User: What surface does this antibody Fv cover on its target, a DUF4248 domain-containing protein from Bacteroidales?

Target sequence: MKTSEEDNEFQCRTYGKSELAQLYCPNIEAKTAVAKLNQWIALNPGLKEGLEDKGLRHCAKQYTPAQVRLIVNALGEP

Starting heavy and light chains: VH: EVQLLESGGGLVRPGGSLRLSCAASEFTLSRYYMVWVRQAPGKGLEWVSAINLDGSSTYYADSVKSRFTISRDNSKNTLYLQMNSLRAEDTAVYYCARQNFYFIPDKALWGRGTLVTVSS VL: QSVLTQPPSVSAAPGQKVAVSCSGSSSKVVLDYVSWYQQLPGTAPKLLIYDISKRPSGIPDRFSGSKSGTSATLGITGLQTGDEADYYCGTRIIGSGLGVFGGGTRLTVL

Predicted complex (target, then binder):
């Protein structure tokens, strides 16, 4: 039996919006998890604007690695 | 055990300076948004300052802006609060706290506090 | 004016139940994320309830939380003398990196 550092570490890669939201909010419906993540982003001053500065568009269905780093830096790792 | 321990409190004269430290044990501080909360004797809790994971964003209550500086040294697993130009109304127990995640299970954690007394 | 308003005190006898209210303006605070903290005399605050109604591990189910409109409520049943403490509600301020606490409610168990 092994436990690896990779198994316990969050990796900043491309994530689907629902994929990332469900890492923060396991065991809930994807739509609800995305709504909660969006609200947490809105609670942090300048975070939404920072994501837009790194290329986030209204219709995007995923976050780039740079956008994921910005989210995690503001909210903590899931 | 998983804990936060504040230190550096004490008696200081008005206009003086003090630096508080908050050491994290058995968890990695750099994974968390961290805050300072204070409580004046016989009074309620007040958010003082907050800092993001890498320290690039810091936030302050209006009552302490320009006088207090929050910082973190993630390599030492330690949070700091530099307090300058201290006033009598800064007298309080100062707690460091790990940020509460509303949807992630009970990861909130408070230190035991350190007393700062500002008196002539 | 405080953005979160709590009664300054409540009291009840051992074995009874009590409710502590926390009222806020919806334009300034997110009441969907209210947490409750217990502060026993001479100790640090302790998380009691988060996300309106969720209990951290080790908190007995006689502590409960709910929300209605612009108000959140902490309920305590089966009061014990050890529940005598100050209770604070808290939440995040919209668009701020800081949160806010209510003024606190002192529970006396008579």
């Amino acid at each position: 039996m092994k436990t690896s550092e990779e198994d316990n570490e969050f990796q900043c890669r491309t994530y689907g919006k629902s994929e990332l939201a469900q890492l923060y909010c396991p065991n809930i419906e994807a739509k609800t998890a995305v709504a909660k993540l969006n609200q947490w982003i809105a609670l942090n001053p300048g975070l939404k604007e920072g994501l837009e500065d790194k290329g986030l568009r209204h219709c995007a269905k995923q976050y780039t690695p740079a956008q994921v780093r910005l989210i995690v830096n503001a909210l903590g790792e899931p | 055990e998983v804990q936060l321990l504040e230190s550096g409190g004490g008696l200081v004269r008005p206009g003086g300076s003090l630096r508080l430290s908050c050491a994290a044990s058995e968890f990695t501080l750099s994974r968390y948004y961290m805050v300072w909360v204070r409580q004046a004797p016989g009074k309620g809790l007040e958010w003082v300052s907050a800092i993001n994971l890498d320290g690039s964003s810091t936030y302050y209550a209006d009552s302490v802006k320009s006088r207090f500086t929050i910082s973190r040294d993630n390599s030492k697993n330690t949070l700091y609060l530099q307090m300058n130009s201290l006033r009598a109304e800064d007298t309080a127990v100062y707690y460091c706290a790990r940020q509460n995640f509303y949807f992630i299970p009970d990861k909130a954690l408070w230190g035991r506090g350190t007393l700062v007394t500002v008196s002539s | 004016q405080s953005v979160l308003t709590q009664p300054p005190s409540v009291s009840a006898a051992p074995g009874q139940k009590v409710a502590v209210s926390c009222s806020g303006s919806s334009s300034k605070v997110v009441l969907d994320y209210v947490s409750w903290y217990q502060q026993l005399p001479g100790t640090a605050p302790k998380l009691l309830i988060y996300d309106i109604s969720k209990r951290p591990s080790g908190i007995p189910d006689r502590f409960s939380g709910s929300k209605s409109g612009t108000s959140a409520t902490l309920g305590i049943t089966g009061l014990q003398t050890g529940d005598e403490a100050d209770y604070y509600c808290g939440t995040r301020i919209i668009g701020s990196g800081l949160g806010v606490f209510g003024g606190g409610t002192r529970l006396t168990v008579l």

Model: The heavy chain covers target Val72 and Asn73 on a helix and Gly76 and Glu77 just beyond it, also reaching Trp40 and Pro45. The light chain lies against Gln39, Trp40 and Leu43 on another helix. Numbering runs sequentially along each chain, without an antibody scheme. All structures and binding effects here are computed, not measured.

User: What happens with heavy L53T and light R92W?

Model: Heavy Leu53, in CDR-H2, rests on target Val72, Asn73 and Gly76, while light Arg92, in CDR-L3, grazes Asn44. Computed binding holds about level, so the starting sequence remains the working design. Thr53 hydrogen bonds to Asn73 but gives up Val72 and Gly76, and Trp92 meets Leu43. A loss and a gain may cancel.

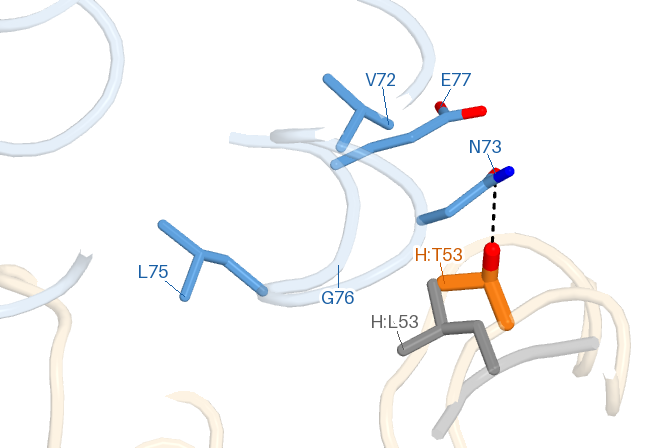
Heavy L53T near target Val72, Asn73 and Glu77, with the old side chain gray, the new one orange and target residues blue. These views use one predicted model apiece and draw its polar contacts as dashes; the description keeps to bonds found in a majority of the models.

User: And heavy R31Y with light D51N?

Model: Heavy Arg31, in CDR-H1, forms a salt bridge with target Glu77, and light Asp51, in CDR-L2, just brushes Lys36. Computed binding goes down sharply, and no reliable pose emerges. Each replacement removes a charge facing an opposite one, so either could be responsible.

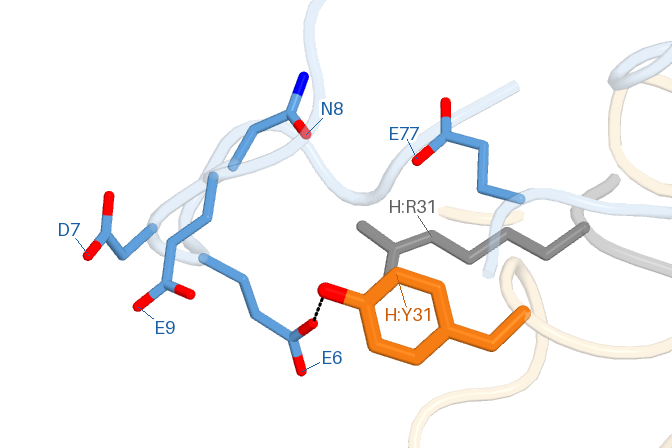
Heavy R31Y with target Glu6, Asp7, Asn8, Glu9 and Glu77.

User: What does light Y33R do?

Model: Light Tyr33, in CDR-L1, lies against target Gln39 and Trp40 and hydrogen bonds to Gln39. With arginine, computed binding goes far down, leaving the pose uncertain. A positive charge probably suits neither this partly nonpolar patch nor nearby target Lys36.

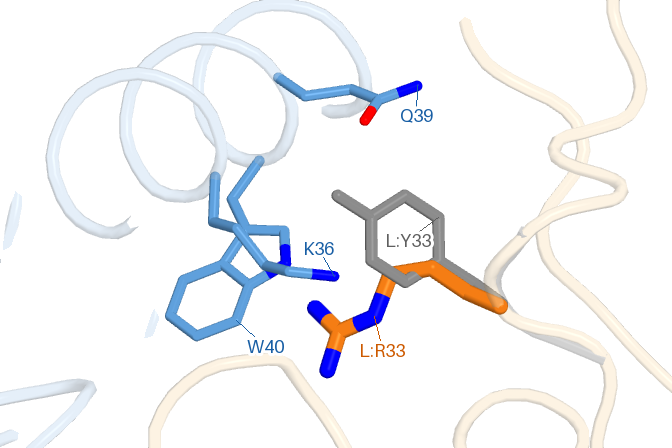
Light Y33R beside target Lys36, Gln39 and Trp40.

User: How about heavy R31W?

Model: Heavy Arg31 both leans on target Glu77 and pairs with its charge. Computed binding goes down steeply, with no dependable pose. This replacement stands alone, suggesting that an aromatic ring cannot substitute for a positive charge in these acidic surroundings.

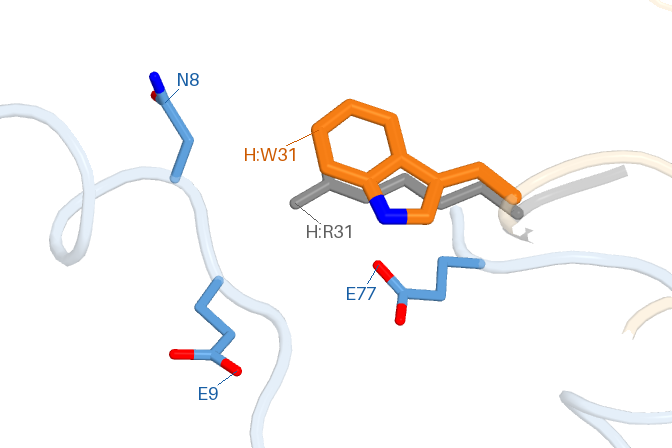
Heavy R31W with target Asn8, Glu9 and Glu77.

User: What about heavy L53I plus light R92Y?

Model: Heavy Leu53 covers target Val72, Asn73 and Gly76, with backbone hydrogen bonds to Asn73; light Arg92 hardly reaches Asn44. Together they send computed binding down. Ile53 keeps leucine's contacts, and Tyr92 meets Leu43 and bonds to its backbone, but heavy Ser56 loses its hydrogen bond to Asn73. That loss may matter, though neither replacement can be singled out.

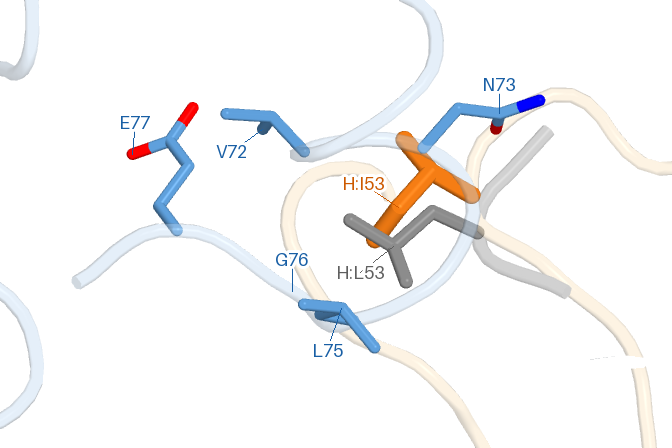
Heavy L53I near target Val72, Asn73 and Gly76.

User: And light R92S by itself?

Model: Light Arg92 only skims target Asn44. Computed binding stays about the same, and the working design stands. Serine makes no lasting contact, so arginine apparently contributes little at this stage.

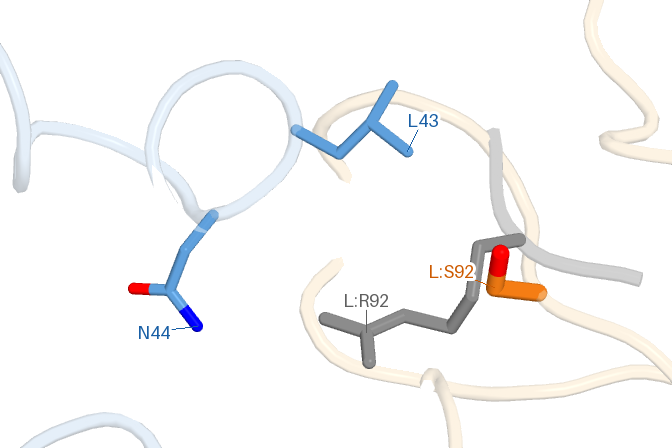
Light R92S beside target Leu43 and Asn44.

User: What comes of heavy N100L with light K28N?

Model: Neither heavy Asn100, in CDR-H3, nor light Lys28, in CDR-L1, touches the target consistently. Computed binding goes up, and this variant becomes the working design. The new residues make no stable contact either, but heavy Arg31 gains a backbone hydrogen bond with target Glu77, and heavy Gln99 bonds to the backbone of Leu75. The loops may settle differently, through either replacement or both.

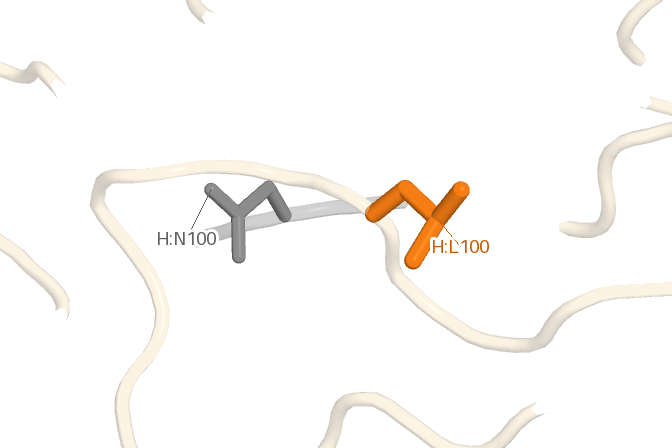
Heavy N100L, with no target residue close enough to draw.

User: How do heavy D54S and light I93V fare?

Model: Heavy Asp54 presses against target Asn73 and hydrogen bonds to it, while light Ile93 grazes Leu43. There is a large drop in computed binding. The pose shifts: Ser54 still bonds to Asn73 but no longer packs against it, and Val93 loses touch with the target. Shrinking either side chain might loosen the fit.

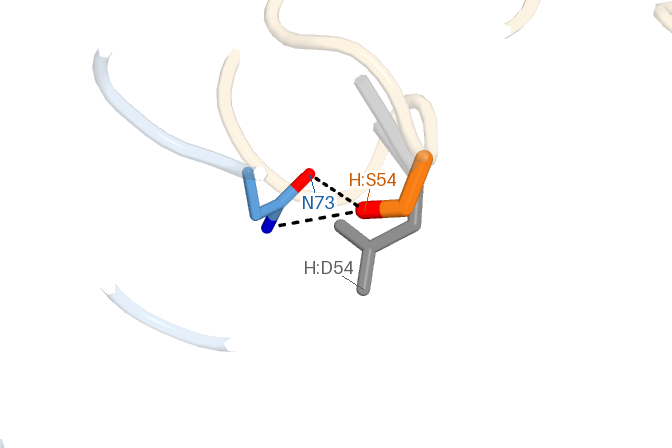
Heavy D54S beside target Asn73.

User: What does heavy Q99L do?

Model: Heavy Gln99, in CDR-H3, hydrogen bonds to the backbone of target Leu75. Down goes computed binding. Leu99 finds no regular partner, and light Asp51 loses a salt bridge with Lys36, although heavy Tyr102 settles against Trp40. Leucine's side chain cannot hydrogen bond, which likely removes an anchor for the loop.

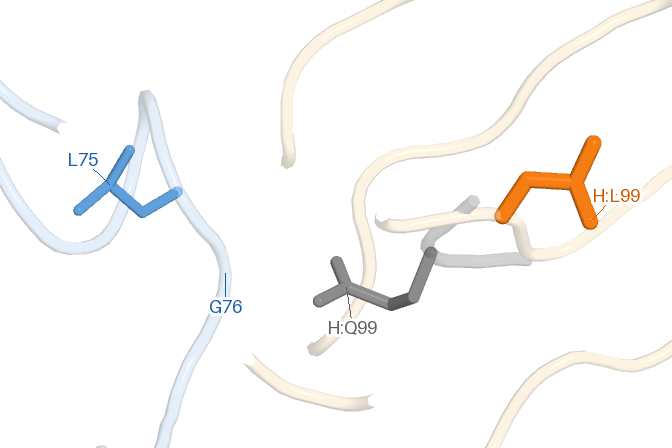
Heavy Q99L near target Leu75 and Gly76.

User: And light Y33L?

Model: Light Tyr33 hydrogen bonds to target Gln39 and covers both it and Trp40. Computed binding is essentially unchanged, so tyrosine stays. Leucine keeps the packing without the bond, suggesting that uncharged bulk matters more here than the hydroxyl.

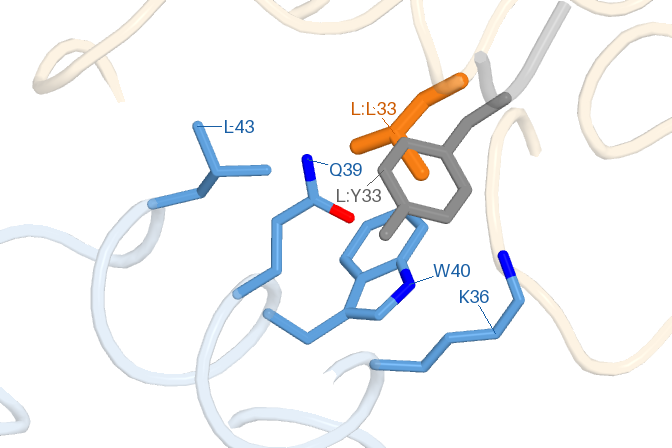
Light Y33L among target Lys36, Gln39, Trp40 and Leu43.

User: What about heavy Y102W together with light Y33K?

Model: Heavy Tyr102, in CDR-H3, makes marginal contact with target Trp40, and light Tyr33 sits on Gln39 and Trp40. Computed binding goes down heavily, and no trustworthy pose remains. Lysine may repeat arginine's charge problem at light 33, but the tryptophan's own effect cannot be separated.

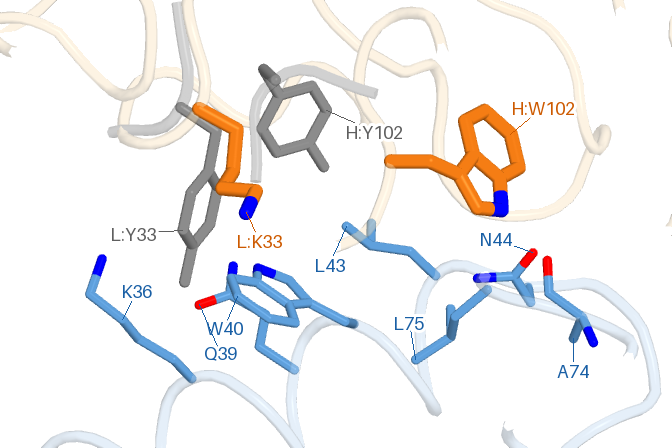
Light Y33K and heavy Y102W overlaid near target Lys36, Gln39, Trp40 and Leu75.

User: What happens with heavy Y102P?

Model: Heavy Tyr102 scarcely meets target Trp40. Proline takes computed binding up and joins the working design. It nestles against Trp40 and Leu75, while light Tyr33 gains a hydrogen bond to Trp40 and heavy Phe103 leaves that residue. The compact nonpolar ring probably fits this hydrophobic spot and may stiffen the loop.

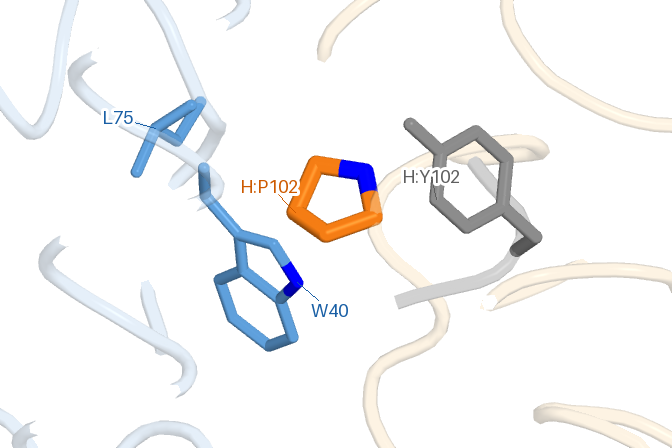
Heavy Y102P overlaid beside target Trp40 and Leu75.

User: And light V30F?

Model: Light Val30, in CDR-L1, rests on target Leu43. With phenylalanine, computed binding goes down. The ring reaches Gln39 as well as Leu43, but heavy Pro102 loses Trp40 and Leu75, and heavy Ile104 loses Tyr24. Heavy Phe101 and Ile104 meet Leu75 instead, and heavy Phe103 returns to Trp40. The added bulk seems to push CDR-H3 into a poorer arrangement.

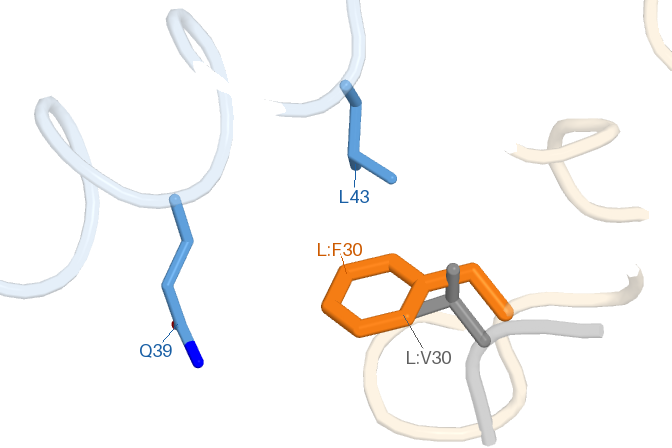
Light V30F beside target Gln39 and Leu43.

User: What does heavy Q99L do with heavy Pro102 in place?

Model: Heavy Gln99 still bonds to the backbone of target Leu75. Computed binding goes down, this time by a lot. Leu99 makes no lasting contact, heavy Arg31 loses its backbone bond with Glu77, and light Asp51 loses its Lys36 salt bridge. Heavy Phe101 meets Leu75, heavy Phe103 meets Trp40, and light Lys54 leaves the like-charged Lys36, evidently without compensating. Glutamine appears to help position the wider interface.

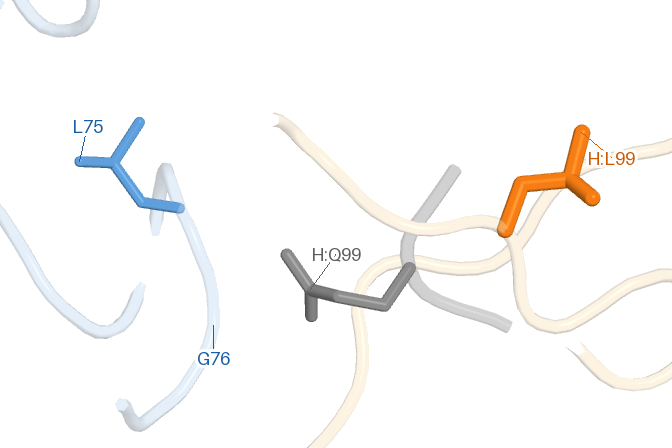
Heavy Q99L near target Leu75 and Gly76.

User: And light Y33L on this working design?

Model: Light Tyr33 now hydrogen bonds to target Gln39 and Trp40 and packs against both, plus Leu43. Computed binding hardly moves, and tyrosine is retained. Leucine keeps only the packing on Gln39 and Trp40, and heavy Leu53 loses a backbone bond to Asn73. Again, covering that patch seems to be what counts.

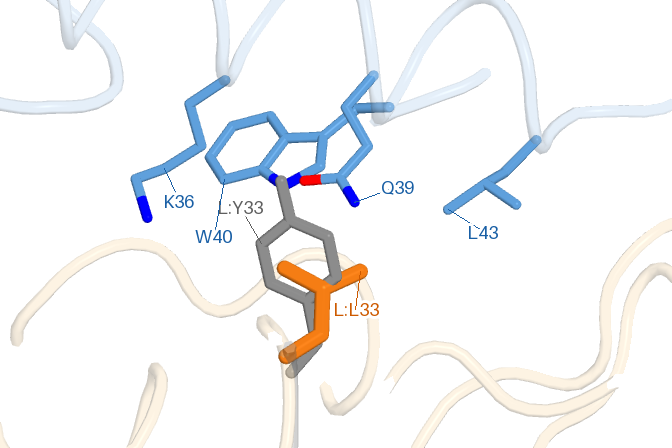
Light Y33L among target Lys36, Gln39, Trp40 and Leu43.

User: How about heavy Q99L paired with light S53N?

Model: Heavy Gln99 holds the backbone of target Leu75, whereas light Ser53, in CDR-L2, has no regular contact. The pair brings computed binding far down. Neither new residue engages the target. Heavy Pro102 loses Leu75 and heavy Ile104 loses Tyr24, while heavy Phe103 meets Trp40. Q99L alone causes a similar fall, so it is the likely driver.

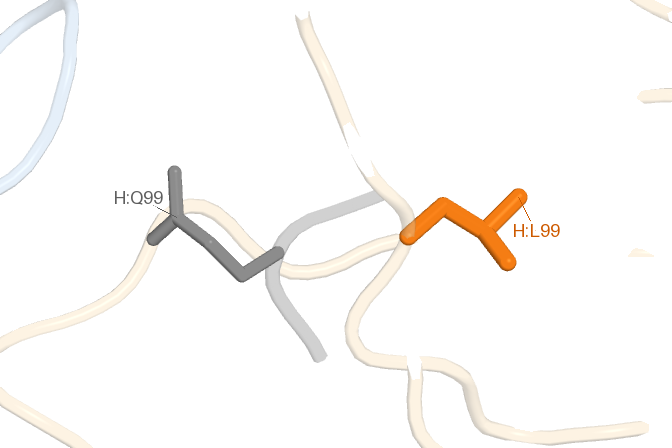
Heavy Q99L in overlay, with no target residue close enough to draw.

User: What about light R92W on its own?

Model: In the working design, light Arg92 hydrogen bonds to target Asn44. Computed binding goes down. Trp92 lies against Leu43, which apparently does not repay the lost bond. Arginine only grazes Asn44 in the starting design, which may explain why replacing it can be neutral there.

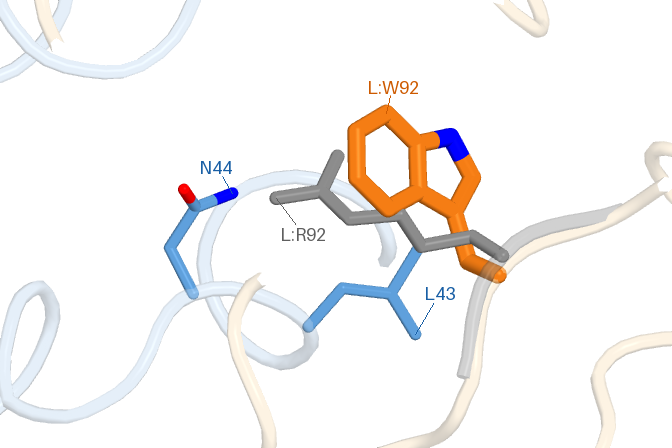
Light R92W beside target Leu43 and Asn44.

User: And light L31I with light I93E?

Model: Light Leu31, in CDR-L1, and light Ile93, in CDR-L3, have no persistent target contact. Computed binding goes down sharply. The new residues also stay clear of the target, and light Tyr33 loses its hydrogen bond to Trp40. The contacts hardly explain so large a fall; altered loop packing is one possibility.

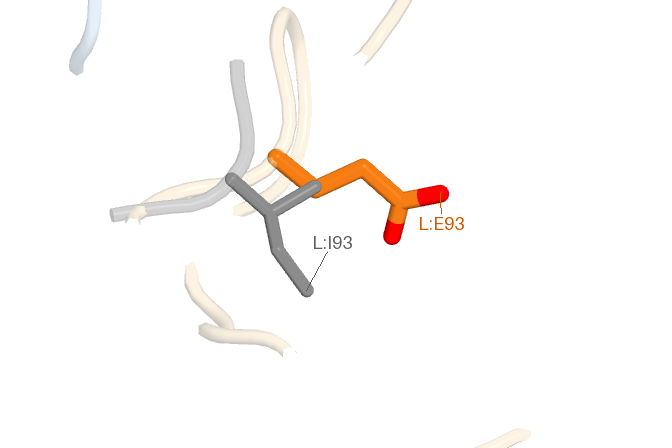
Light I93E, with no target residue close enough to draw.

User: Which design comes out best overall?

Model: The one carrying heavy N100L, heavy Y102P and light K28N. Its computed binding is far above that of the start, although its predicted interface is only moderately confident.

Final sequences: VH: EVQLLESGGGLVRPGGSLRLSCAASEFTLSRYYMVWVRQAPGKGLEWVSAINLDGSSTYYADSVKSRFTISRDNSKNTLYLQMNSLRAEDTAVYYCARQLFPFIPDKALWGRGTLVTVSS VL: QSVLTQPPSVSAAPGQKVAVSCSGSSSNVVLDYVSWYQQLPGTAPKLLIYDISKRPSGIPDRFSGSKSGTSATLGITGLQTGDEADYYCGTRIIGSGLGVFGGGTRLTVL

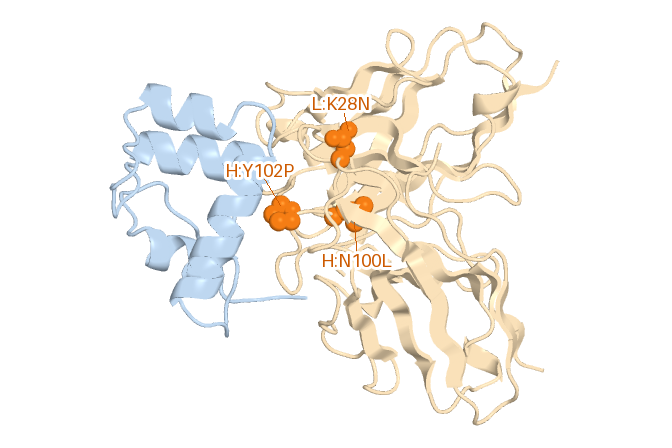
The whole final complex, with the target pale blue, the binder pale orange and side chains that differ from the start as orange spheres.

User: So what does this target want from a binder?

Model: On the heavy chain, the predictions favor arginine at 31, pairing with target Glu77 and Glu9; glutamine at 99, bonding to the Leu75 backbone; and compact proline at 102, against Trp40 and Leu75. Heavy Asn52, Leu53 and Asp54 surround target Asn73, and heavy Ile104 covers Tyr24 and Pro78. Heavy Leu100 and light Asn28 are favored as a pair, apparently indirectly.

On the light chain, they favor small, nonpolar valine at 30 against target Leu43, tyrosine or leucine at 33 over Gln39 and Trp40, and arginine at 92 once it reaches Asn44. Light Asp51 complements target Lys36.

They disfavor aromatics at heavy 31, leucine at heavy 99, a bulky ring at light 30 and positive charge at light 33. Both variants that change light Ile93 also lower computed binding greatly, though each includes another replacement, so even residues with little target contact call for caution.